# Design review: a nanobody against a bacterial polyketide cyclase family protein

The target is a bacterial protein annotated as polyketide cyclase / dehydrase and lipid transport.

Target sequence: MPRMPRPGAVRDRHGLTLPRGERVLAWARAADGSVVAGSRDALHAAEPDGGTLRIAWEQVEAADWDQDTGVLRVSEVGAWGSARPEHAWTFEDTGRLLELVRERVTASVLFQRHVPVAGRRGLRVIARRAPSGAAPVQWVYEYDEGLDPDDPTVRASAAAALAQAREQLGEL

Starting nanobody, numbered sequentially along the chain: QVQLVESGGGLVQAGGSLRLSCAASGFTVEDVNMYWYRQAPGKEREWVAAIYKIGGMTEYADSVKGRFTISRDNAKNTVYLQMNSLKPEDTAVYYCYVRAINEYWGQGTQVTVSA

The two are predicted to dock like this:
Amino acid sequence: MPRMPRPGAVRDRHGLTLPRGERVLAWARAADGSVVAGSRDALHAAEPDGGTLRIAWEQVEAADWDQDTGVLRVSEVGAWGSARPEHAWTFEDTGRLLELVRERVTASVLFQRHVPVAGRRGLRVIARRAPSGAAPVQWVYEYDEGLDPDDPTVRASAAAALAQAREQLGEL
Amino acid sequence: QVQLVESGGGLVQAGGSLRLSCAASGFTVEDVNMYWYRQAPGKEREWVAAIYKIGGMTEYADSVKGRFTISRDNAKNTVYLQMNSLKPEDTAVYYCYVRAINEYWGQGTQVTVSA
């Protein structure tokens, strides 16, 4: 069964394989021939050789556009303790893709609170979810520079901050 | 205990201005995305403006871009909608809205713009 298409996937006119019900909202062709596109729920890419990529908007950690080089860099949240996956594409013309990426990543954040731990330095507790609302809420910590996530005091503060944030979000 | 209370609506002549306020309780407006919607008689409720937690970014419906400004005052736990250059078609009940897991609406405040 290795050649069967995934259930619910549809190939569009750009060579992208999209889950059923997802439509391309904006797209651009990269210099290497890849097509990079955004749907309501995810960033997608199709390479000329048939390779594909899908990154749910809530899994996008950062998106950075370098106007001087024309490079879009996208990093994924990744697993705790692992290097964040990074992707890059060069464009001459992004069309509406950049605006869509910024909008979708912004819309995926439900809740964010900064909690001080040492003076002004602390951590952010962030709740993310697919903009469609279908996927589970994912909780992420982001630590200010100079904090050690493995320090017992920092860990205790992070756990307390998460507990309070979960309680508040559950009311929301 | 989440509560949203709008105020600041009223009757104003075309070309005038109003500032709406949304006082929030039961949560901190700084932590979440906040929205304004409006509903004219006989029409569906439509989105007007958003203020996002990330970067304090704002977004507006095309019909109000350049005329309306959403903002917040974290010390007062309040969100504002500054409405300038008002037109009769802006006549509606304006609602403050928050959504994370659950949805909460305020009771609304009437804005009436006379020709």
């Amino acid at each position: 069964m290795p050649r069967m298409p995934r259930p619910g996937a549809v190939r569009d006119r750009h060579g992208l394989t999209l889950p059923r019900g997802e439509r391309v909202l904006a797209w651009a062709r990269a210099a290497d021939g890849s097509v990079v596109a955004g749907s309501r729920d995810a960033l997608h890419a199709a390479e000329p050789d048939g390779g594909t990529l899908r990154i749910a908007w809530e899994q996008v950690e950062a998106a950075d556009w370098d106007q001087d080089t024309g490079v879009l860099r996208v990093s994924e949240v990744g697993a705790w303790g692992s290097a964040r996956p990074e992707h890059a594409w060069t464009f001459e013309d992004t069309g509406r893709l950049l605006e869509l990426v910024r909008e979708r990543v912004t819309a995926s954040v439900l809740f964010q609170r900064h909690v001080p731990v040492a003076g002004r330095r602390g951590l952010r507790v962030i709740a993310r979810r697919a903009p469609s609302g279908a996927a589970p809420v994912q909780w992420v910590y982001e630590y200010d520079e100079g904090l050690d996530p493995d320090d017992p005091t920092v860990r205790a503060s992070a756990a307390a901050a998460l507990a309070q944030a979960r309680e508040q979000l559950g009311e929301l | 205990q989440v509560q949203l209370v709008e105020s600041g609506g009223g009757l104003v002549q075309a070309g005038g201005s109003l500032r709406l306020s949304c006082a929030a309780s039961g949560f901190t407006v700084e932590d979440v995305n906040m929205y304004w919607y409006r509903q004219a008689p006989g029409k569906e409720r439509e989105w007007v403006a958003a203020i996002y937690k990330i970067g304090g970014m704002t977004e507006y419906a095309d019909s109000v871009k350049g005329r309306f400004t959403i903002s917040r005052d974290n010390a007062k736990n309040t969100v504002y909608l500054q409405m300038n250059s008002l037109k009769p078609e802006d006549t509606a009940v304006y609602y403050c809205y928050v959504r994370a897991i659950n949805e909460y609406w305020g009771q609304g405040t009437q804005v009436t713009v006379s020709a």

All structures and changes in binding described here are computed predictions, and none has been measured.

## 1. E59M

The E59M variant is predicted to engage the target less strongly than the starting design, which remains the current lead. In CDR2, the binder's Glu59 sits near the like-charged target Glu103. Methionine removes that charge, but the variant cannot be placed reliably on the target, so contacts do not explain the loss.

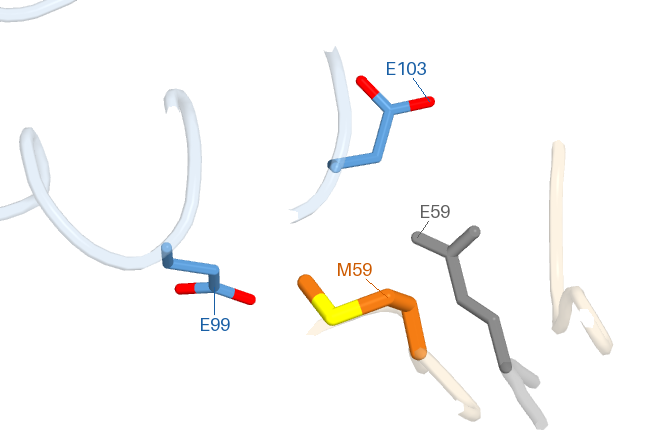
E59M beside target Glu99 and Glu103, with the old side chain in gray, the new one in orange and target residues in blue. These views use one predicted model apiece and draw its polar contacts as dashes; the description keeps to bonds found in a majority of the models.

## 2. K53S

For K53S, we expect much stronger binding than the current lead's. Both side chains at this CDR2 position rest against target Gln112, but with serine, binder Glu30 adds a backbone hydrogen bond to that glutamine and binder Ile54 also meets it. Binder Tyr52 reaches target Ala107, while binder Asp31 loses its packing against target Arg113. The smaller residue probably lets the neighboring loops settle closer. K53S is carried forward.

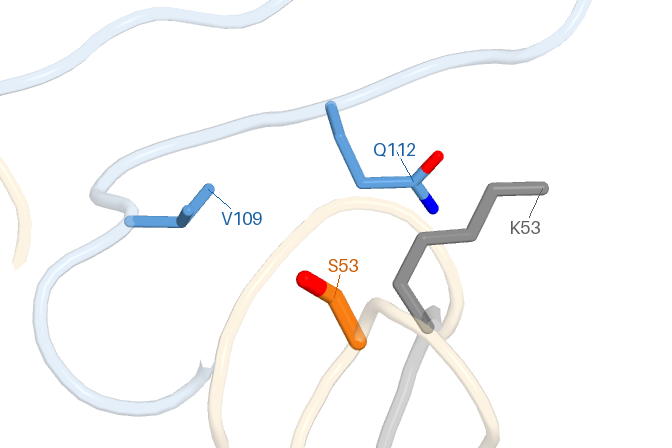
K53S with target Val109 and Gln112.

## 3. E59M

With Ser53 in place, E59M is predicted to be favorable for binding. Binder Glu59 here forms a salt bridge with target Arg104. Methionine trades it for packing against target Glu103, which also gains a hydrogen bond and packing from binder Tyr52. A neutral side chain may suit this acidic neighbor, although design 1 shows that the benefit depends on the rest of the loop. E59M joins K53S in the current lead.

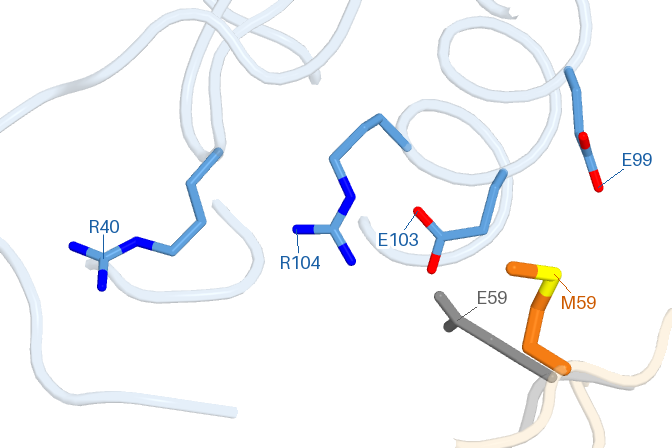
E59M with target Arg40, Glu99, Glu103 and Arg104.

## 4. S53I + M59E + A100L

Of the current lead and the S53I + M59E + A100L variant, the better predicted binder is the lead, by a wide margin. Binder Ile53 spreads from target Gln112 onto Val109 and Phe111. In CDR3, Leu100 keeps alanine's contact with target Leu172, adding Leu169 and a backbone hydrogen bond to Arg129.

However, binder Glu59 again faces target Glu103, binder Tyr52 loses its hold on that residue, and binder Glu30 loses its bond to target Gln112. Undoing both earlier gains plausibly outweighs the added packing, though no mutation is isolated. None is kept.

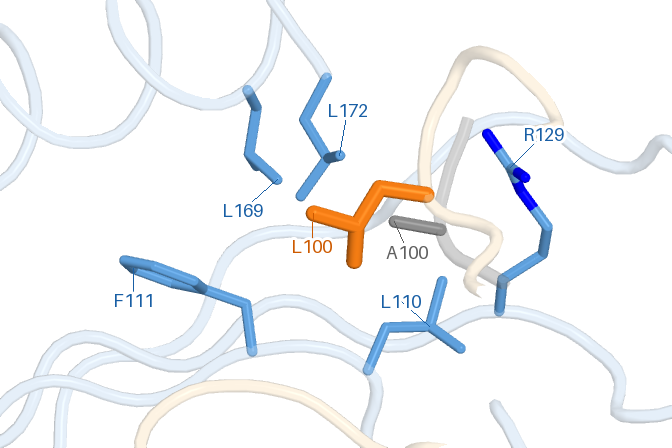
A100L with target Leu110, Phe111, Arg129, Leu169 and Leu172.

## 5. N102F

After N102F, the binder is expected to show a large loss in affinity relative to the current lead. Asn102 in CDR3 lies against target Leu172 and hydrogen-bonds to its backbone, whereas phenylalanine only leans on target Leu169. Binder Ala100 also leaves Leu172. New CDR3 contacts with target Arg129 and Trp139 apparently cannot replace this polar grip on the end of the target chain. Asn102 stays.

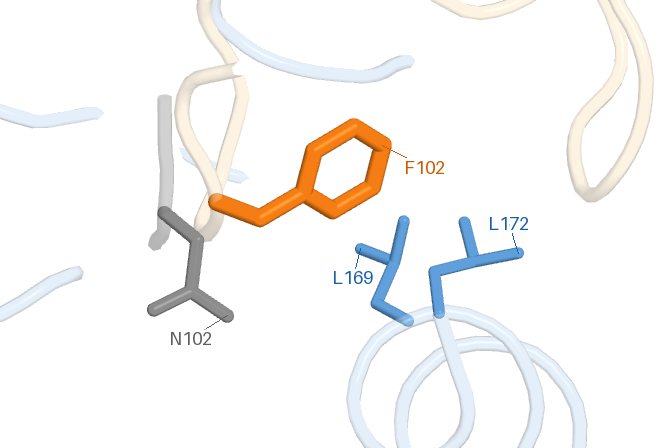
N102F with target Leu169 and Leu172.

## 6. Y52M

The Y52M variant is predicted to engage the target about as strongly as the current lead. Tyr52 in CDR2 hydrogen-bonds to target Glu103 and covers Glu103, Thr106 and Ala107; methionine retains only Thr106. A new salt bridge from binder Lys65 to target Glu99 and a backbone hydrogen bond from binder Ala100 to target Arg129 may compensate. The tyrosine looks replaceable, but the lead is unchanged.

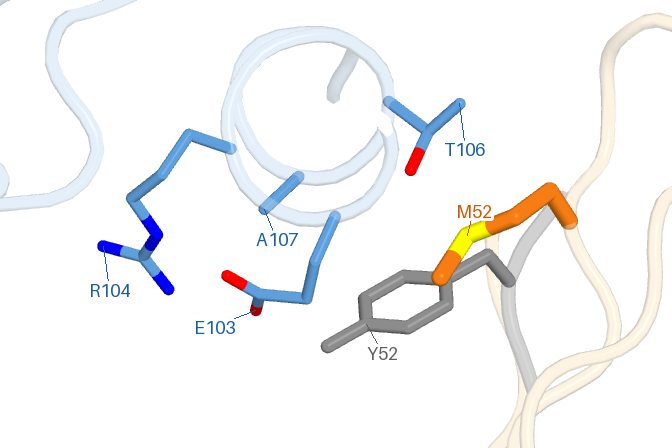
Y52M with target Glu103, Arg104, Thr106 and Ala107.

## 7. N33S

For N33S, we expect weaker binding than the current lead's. Asn33 in CDR1 hydrogen-bonds to the backbone of target Ala107 and Val109, while serine only grazes Val109. Serine is still polar but is probably too short to bridge the gap. CDR2 also loses some packing against target Glu103 and Ile126. Asn33 is retained.

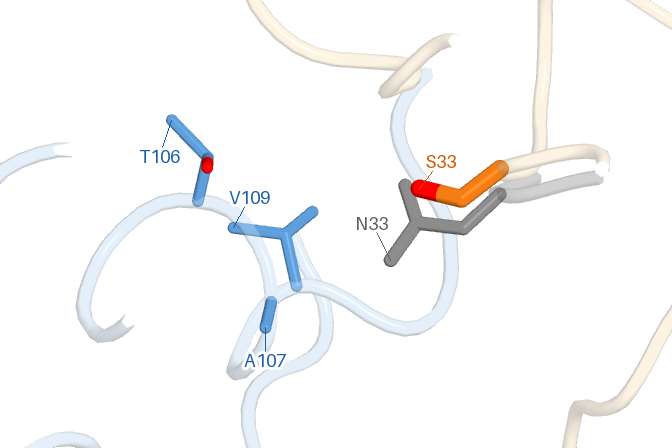
N33S with target Thr106, Ala107 and Val109.

## 8. Y52L + S53E + A100T

Y52L + S53E + A100T is predicted to be strongly unfavorable for binding. In the current lead, Tyr52 meets the target helix around Glu103, Ser53 meets target Gln112, and Ala100 meets target Leu172. The variant has no dependable modelled placement, so its contacts are unknown. A longer, charged residue at binder position 53 is a reasonable suspect, but the mutations cannot be separated. All are dropped.

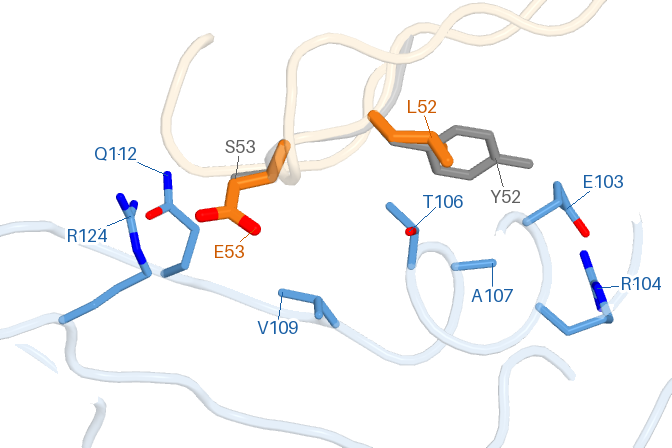
Y52L and S53E overlaid on the earlier design's pose, with target Glu103, Arg104, Thr106, Ala107, Val109, Gln112 and Arg124.

## 9. N33V

Between the current lead and the N33V variant, the lead is by far the better predicted binder. Valine's side chain cannot reproduce the hydrogen bonds from binder Asn33 to the backbone of target Ala107 and Val109, and it scarcely reaches Val109. Neighboring binder Val32 also loses target Phe111, which may explain why valine fares worse than serine. Asn33 stays.

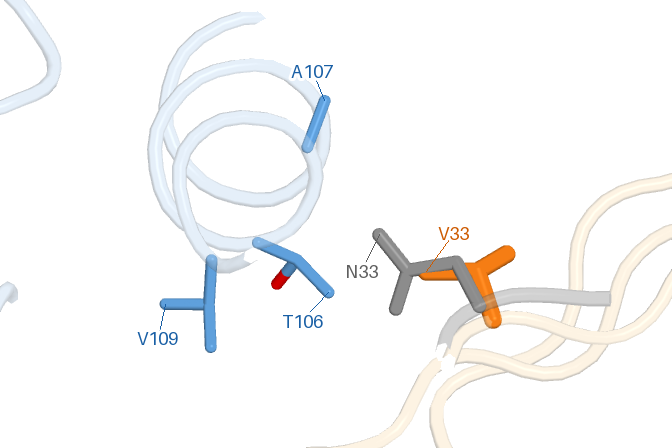
N33V with target Thr106, Ala107 and Val109.

## 10. Y52P + A100L + I101W

After Y52P + A100L + I101W, the binder is expected to show a large gain in affinity over the current lead, and its pose shifts. In CDR3, Ile101 touches target Leu169 and Leu172 and pairs backbones with Leu172. Trp101 instead pairs with target Leu169, makes a backbone hydrogen bond to Arg129, and lies across Val137, Leu169, Gly170 and Glu171. Binder position 100 moves from target Leu172 to Leu169, while binder Pro52 keeps only target Thr106.

In CDR1, Thr28 gains a backbone hydrogen bond to target Gln168 and Asp31 regains packing against target Arg113, though binder Phe27 and Glu30 lose contacts. Tryptophan's broad ring plausibly suits this largely nonpolar patch, but the credit belongs to the combination. All three mutations enter the current lead.

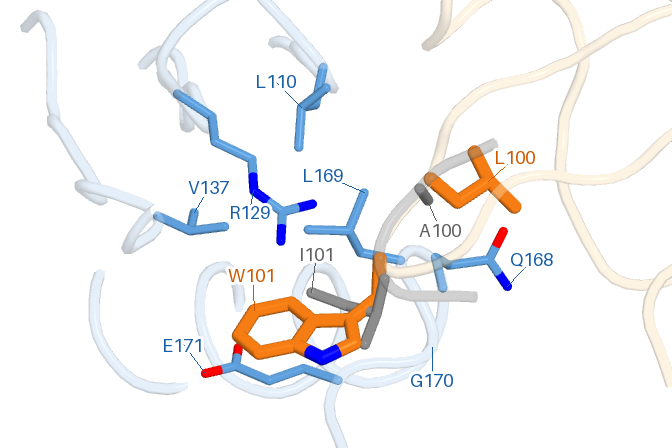
I101W and A100L with target Leu110, Arg129, Val137, Gln168, Leu169, Gly170 and Glu171.

## 11. L100V

The L100V variant is predicted to bind about as strongly as the current lead. Binder Val100 keeps leucine's contact with target Leu169 and adds Leu172. CDR1 gains contacts with target Thr106, Gln112 and Leu172 while giving up others with Phe111, Arg113 and Gln168. These exchanges seem to balance, suggesting that either aliphatic residue serves. Leu100 stays.

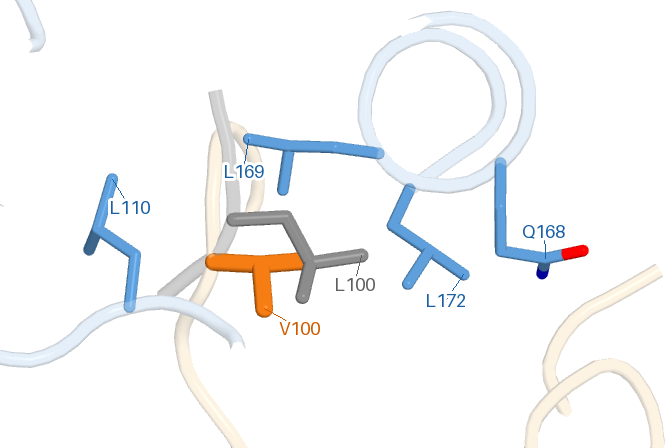
L100V with target Leu110, Gln168, Leu169 and Leu172.

## 12. R99K

For R99K, we expect much weaker binding than the current lead's. Arg99 in CDR3 rests on target Leu110 and hydrogen-bonds to the backbone of target Ala130, Pro131 and Gly133. Lysine loses all of this yet remains near the like-charged target Arg129. The loop appears to need arginine's flat guanidinium group, which donates hydrogen bonds in several directions, more than it needs positive charge. Arg99 is retained.

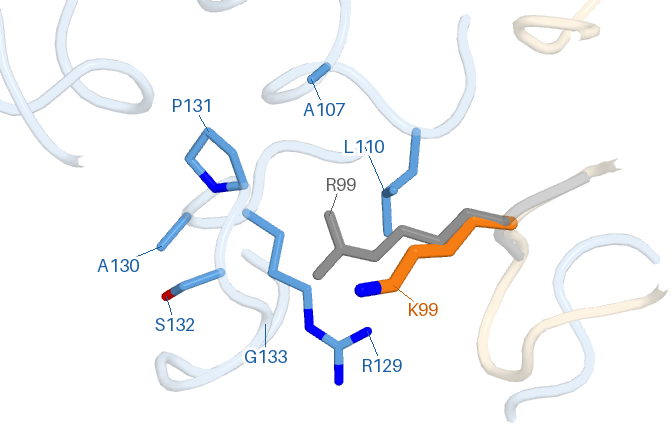
R99K with target Ala107, Leu110, Arg129, Ala130, Pro131, Ser132 and Gly133.

## 13. T28S + D31M + R99A

T28S + D31M + R99A is predicted to be highly unfavorable for binding. In CDR1, Ser28 lacks threonine's backbone bond to target Gln168. Binder Met31 preserves the packing against target Phe111 and Arg113 and the backbone pairing with Gln112, but forfeits the salt bridge to Arg113. Binder Ala99 merely brushes target Leu110, and binder Trp101 loses its pairing with target Leu169. Given design 12, removing the arginine probably contributes, though its share is unknown. The current lead stands.

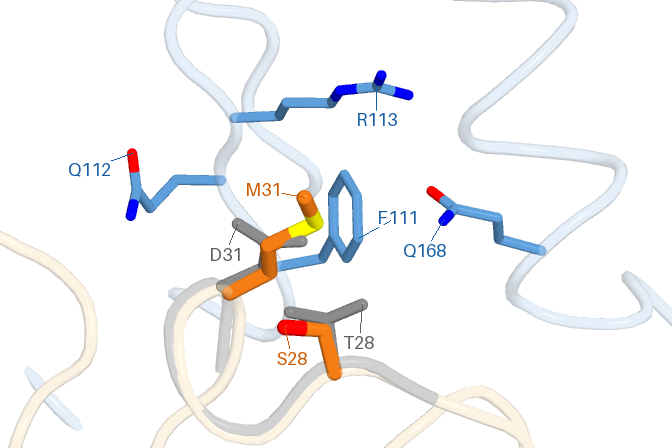
D31M and T28S with target Phe111, Gln112, Arg113 and Gln168.

## 14. T28L + N33T + P52Q

Of the current lead and the T28L + N33T + P52Q variant, the lead is predicted to bind far better and is kept. Its Thr28 bonds to target Gln168, its Asn33 bonds to the backbone of target Thr106 and Val109, and its Pro52 touches Thr106. The variant's pose is too uncertain to interpret. A cost from replacing Asn33 would fit designs 7 and 9, but the other mutations may also matter.

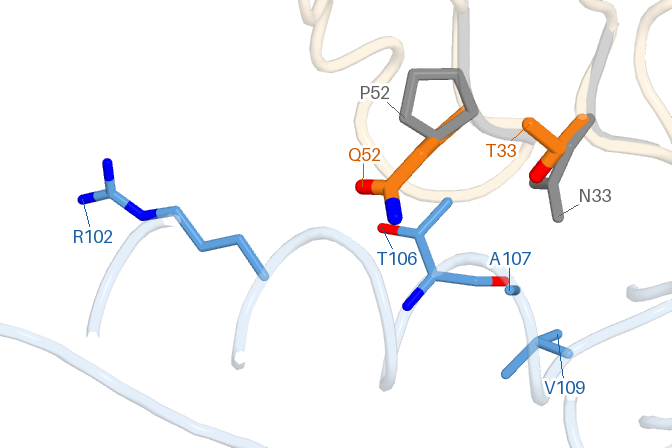
N33T and P52Q overlaid on the earlier design's pose, with target Arg102, Thr106, Ala107 and Val109.

## 15. Y35F + R99K + L100I

After Y35F + R99K + L100I, we expect a large loss in affinity relative to the current lead. In the lead, Tyr35 of CDR1 makes only glancing contact with target Ala107, Arg99 holds the target loop around Pro131, and Leu100 meets target Leu169. No trustworthy pose shows what replaces these contacts. R99K is damaging alone and could account for the result, leaving the other mutations unresolved. None is adopted.

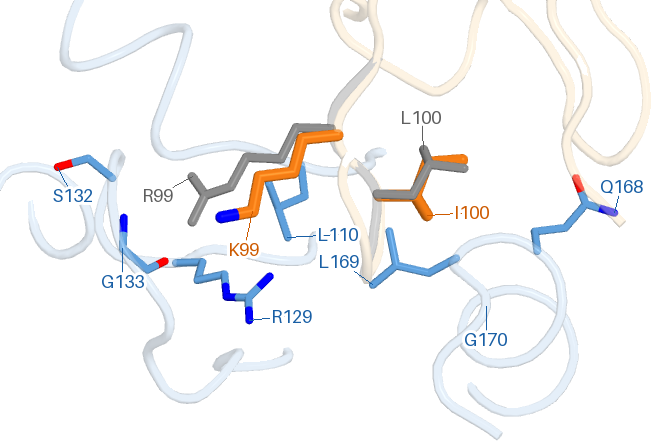
R99K and L100I overlaid on the earlier design's pose, with target Leu110, Arg129, Ser132, Gly133, Gln168, Leu169 and Gly170.

## What this target wants from a binder

The best overall is design 10, which carries Y52P + K53S + E59M + A100L + I101W. It is predicted to bind far better than the start, with a confidently modelled interface.

Final sequence: QVQLVESGGGLVQAGGSLRLSCAASGFTVEDVNMYWYRQAPGKEREWVAAIPSIGGMTMYADSVKGRFTISRDNAKNTVYLQMNSLKPEDTAVYYCYVRLWNEYWGQGTQVTVSA

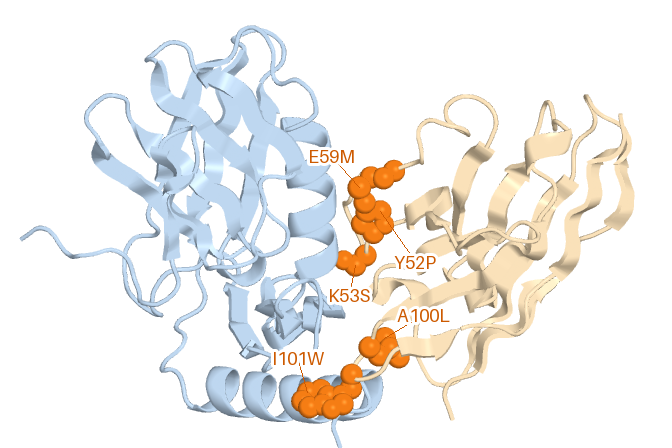
The final complex, with the target in pale blue, the binder in pale orange and side chains that differ from the start as orange spheres.

The predictions favor side chains that hydrogen-bond to the target's backbone: binder Asn33 at target Thr106 and Val109, and binder Arg99 along the target loop from Ala130 to Gly133. Binder Asp31 adds backbone pairing with target Gln112 and a salt bridge to Arg113, although it is never tested alone.

In CDR2, they favor a small serine at 53 beside target Gln112 and, once that is present, a neutral methionine at 59 against target Glu103. In CDR3, they favor leucine or valine at 100 against target Leu169, and tryptophan at 101 as part of its combination with binder Pro52 and Leu100.

They disfavor replacing binder Asn33 or Arg99, even conservatively, and putting phenylalanine at binder position 102, at least in the earlier pose. Larger residues at binder position 53 also look best avoided, though the evidence against isoleucine and glutamate comes only from combined mutations.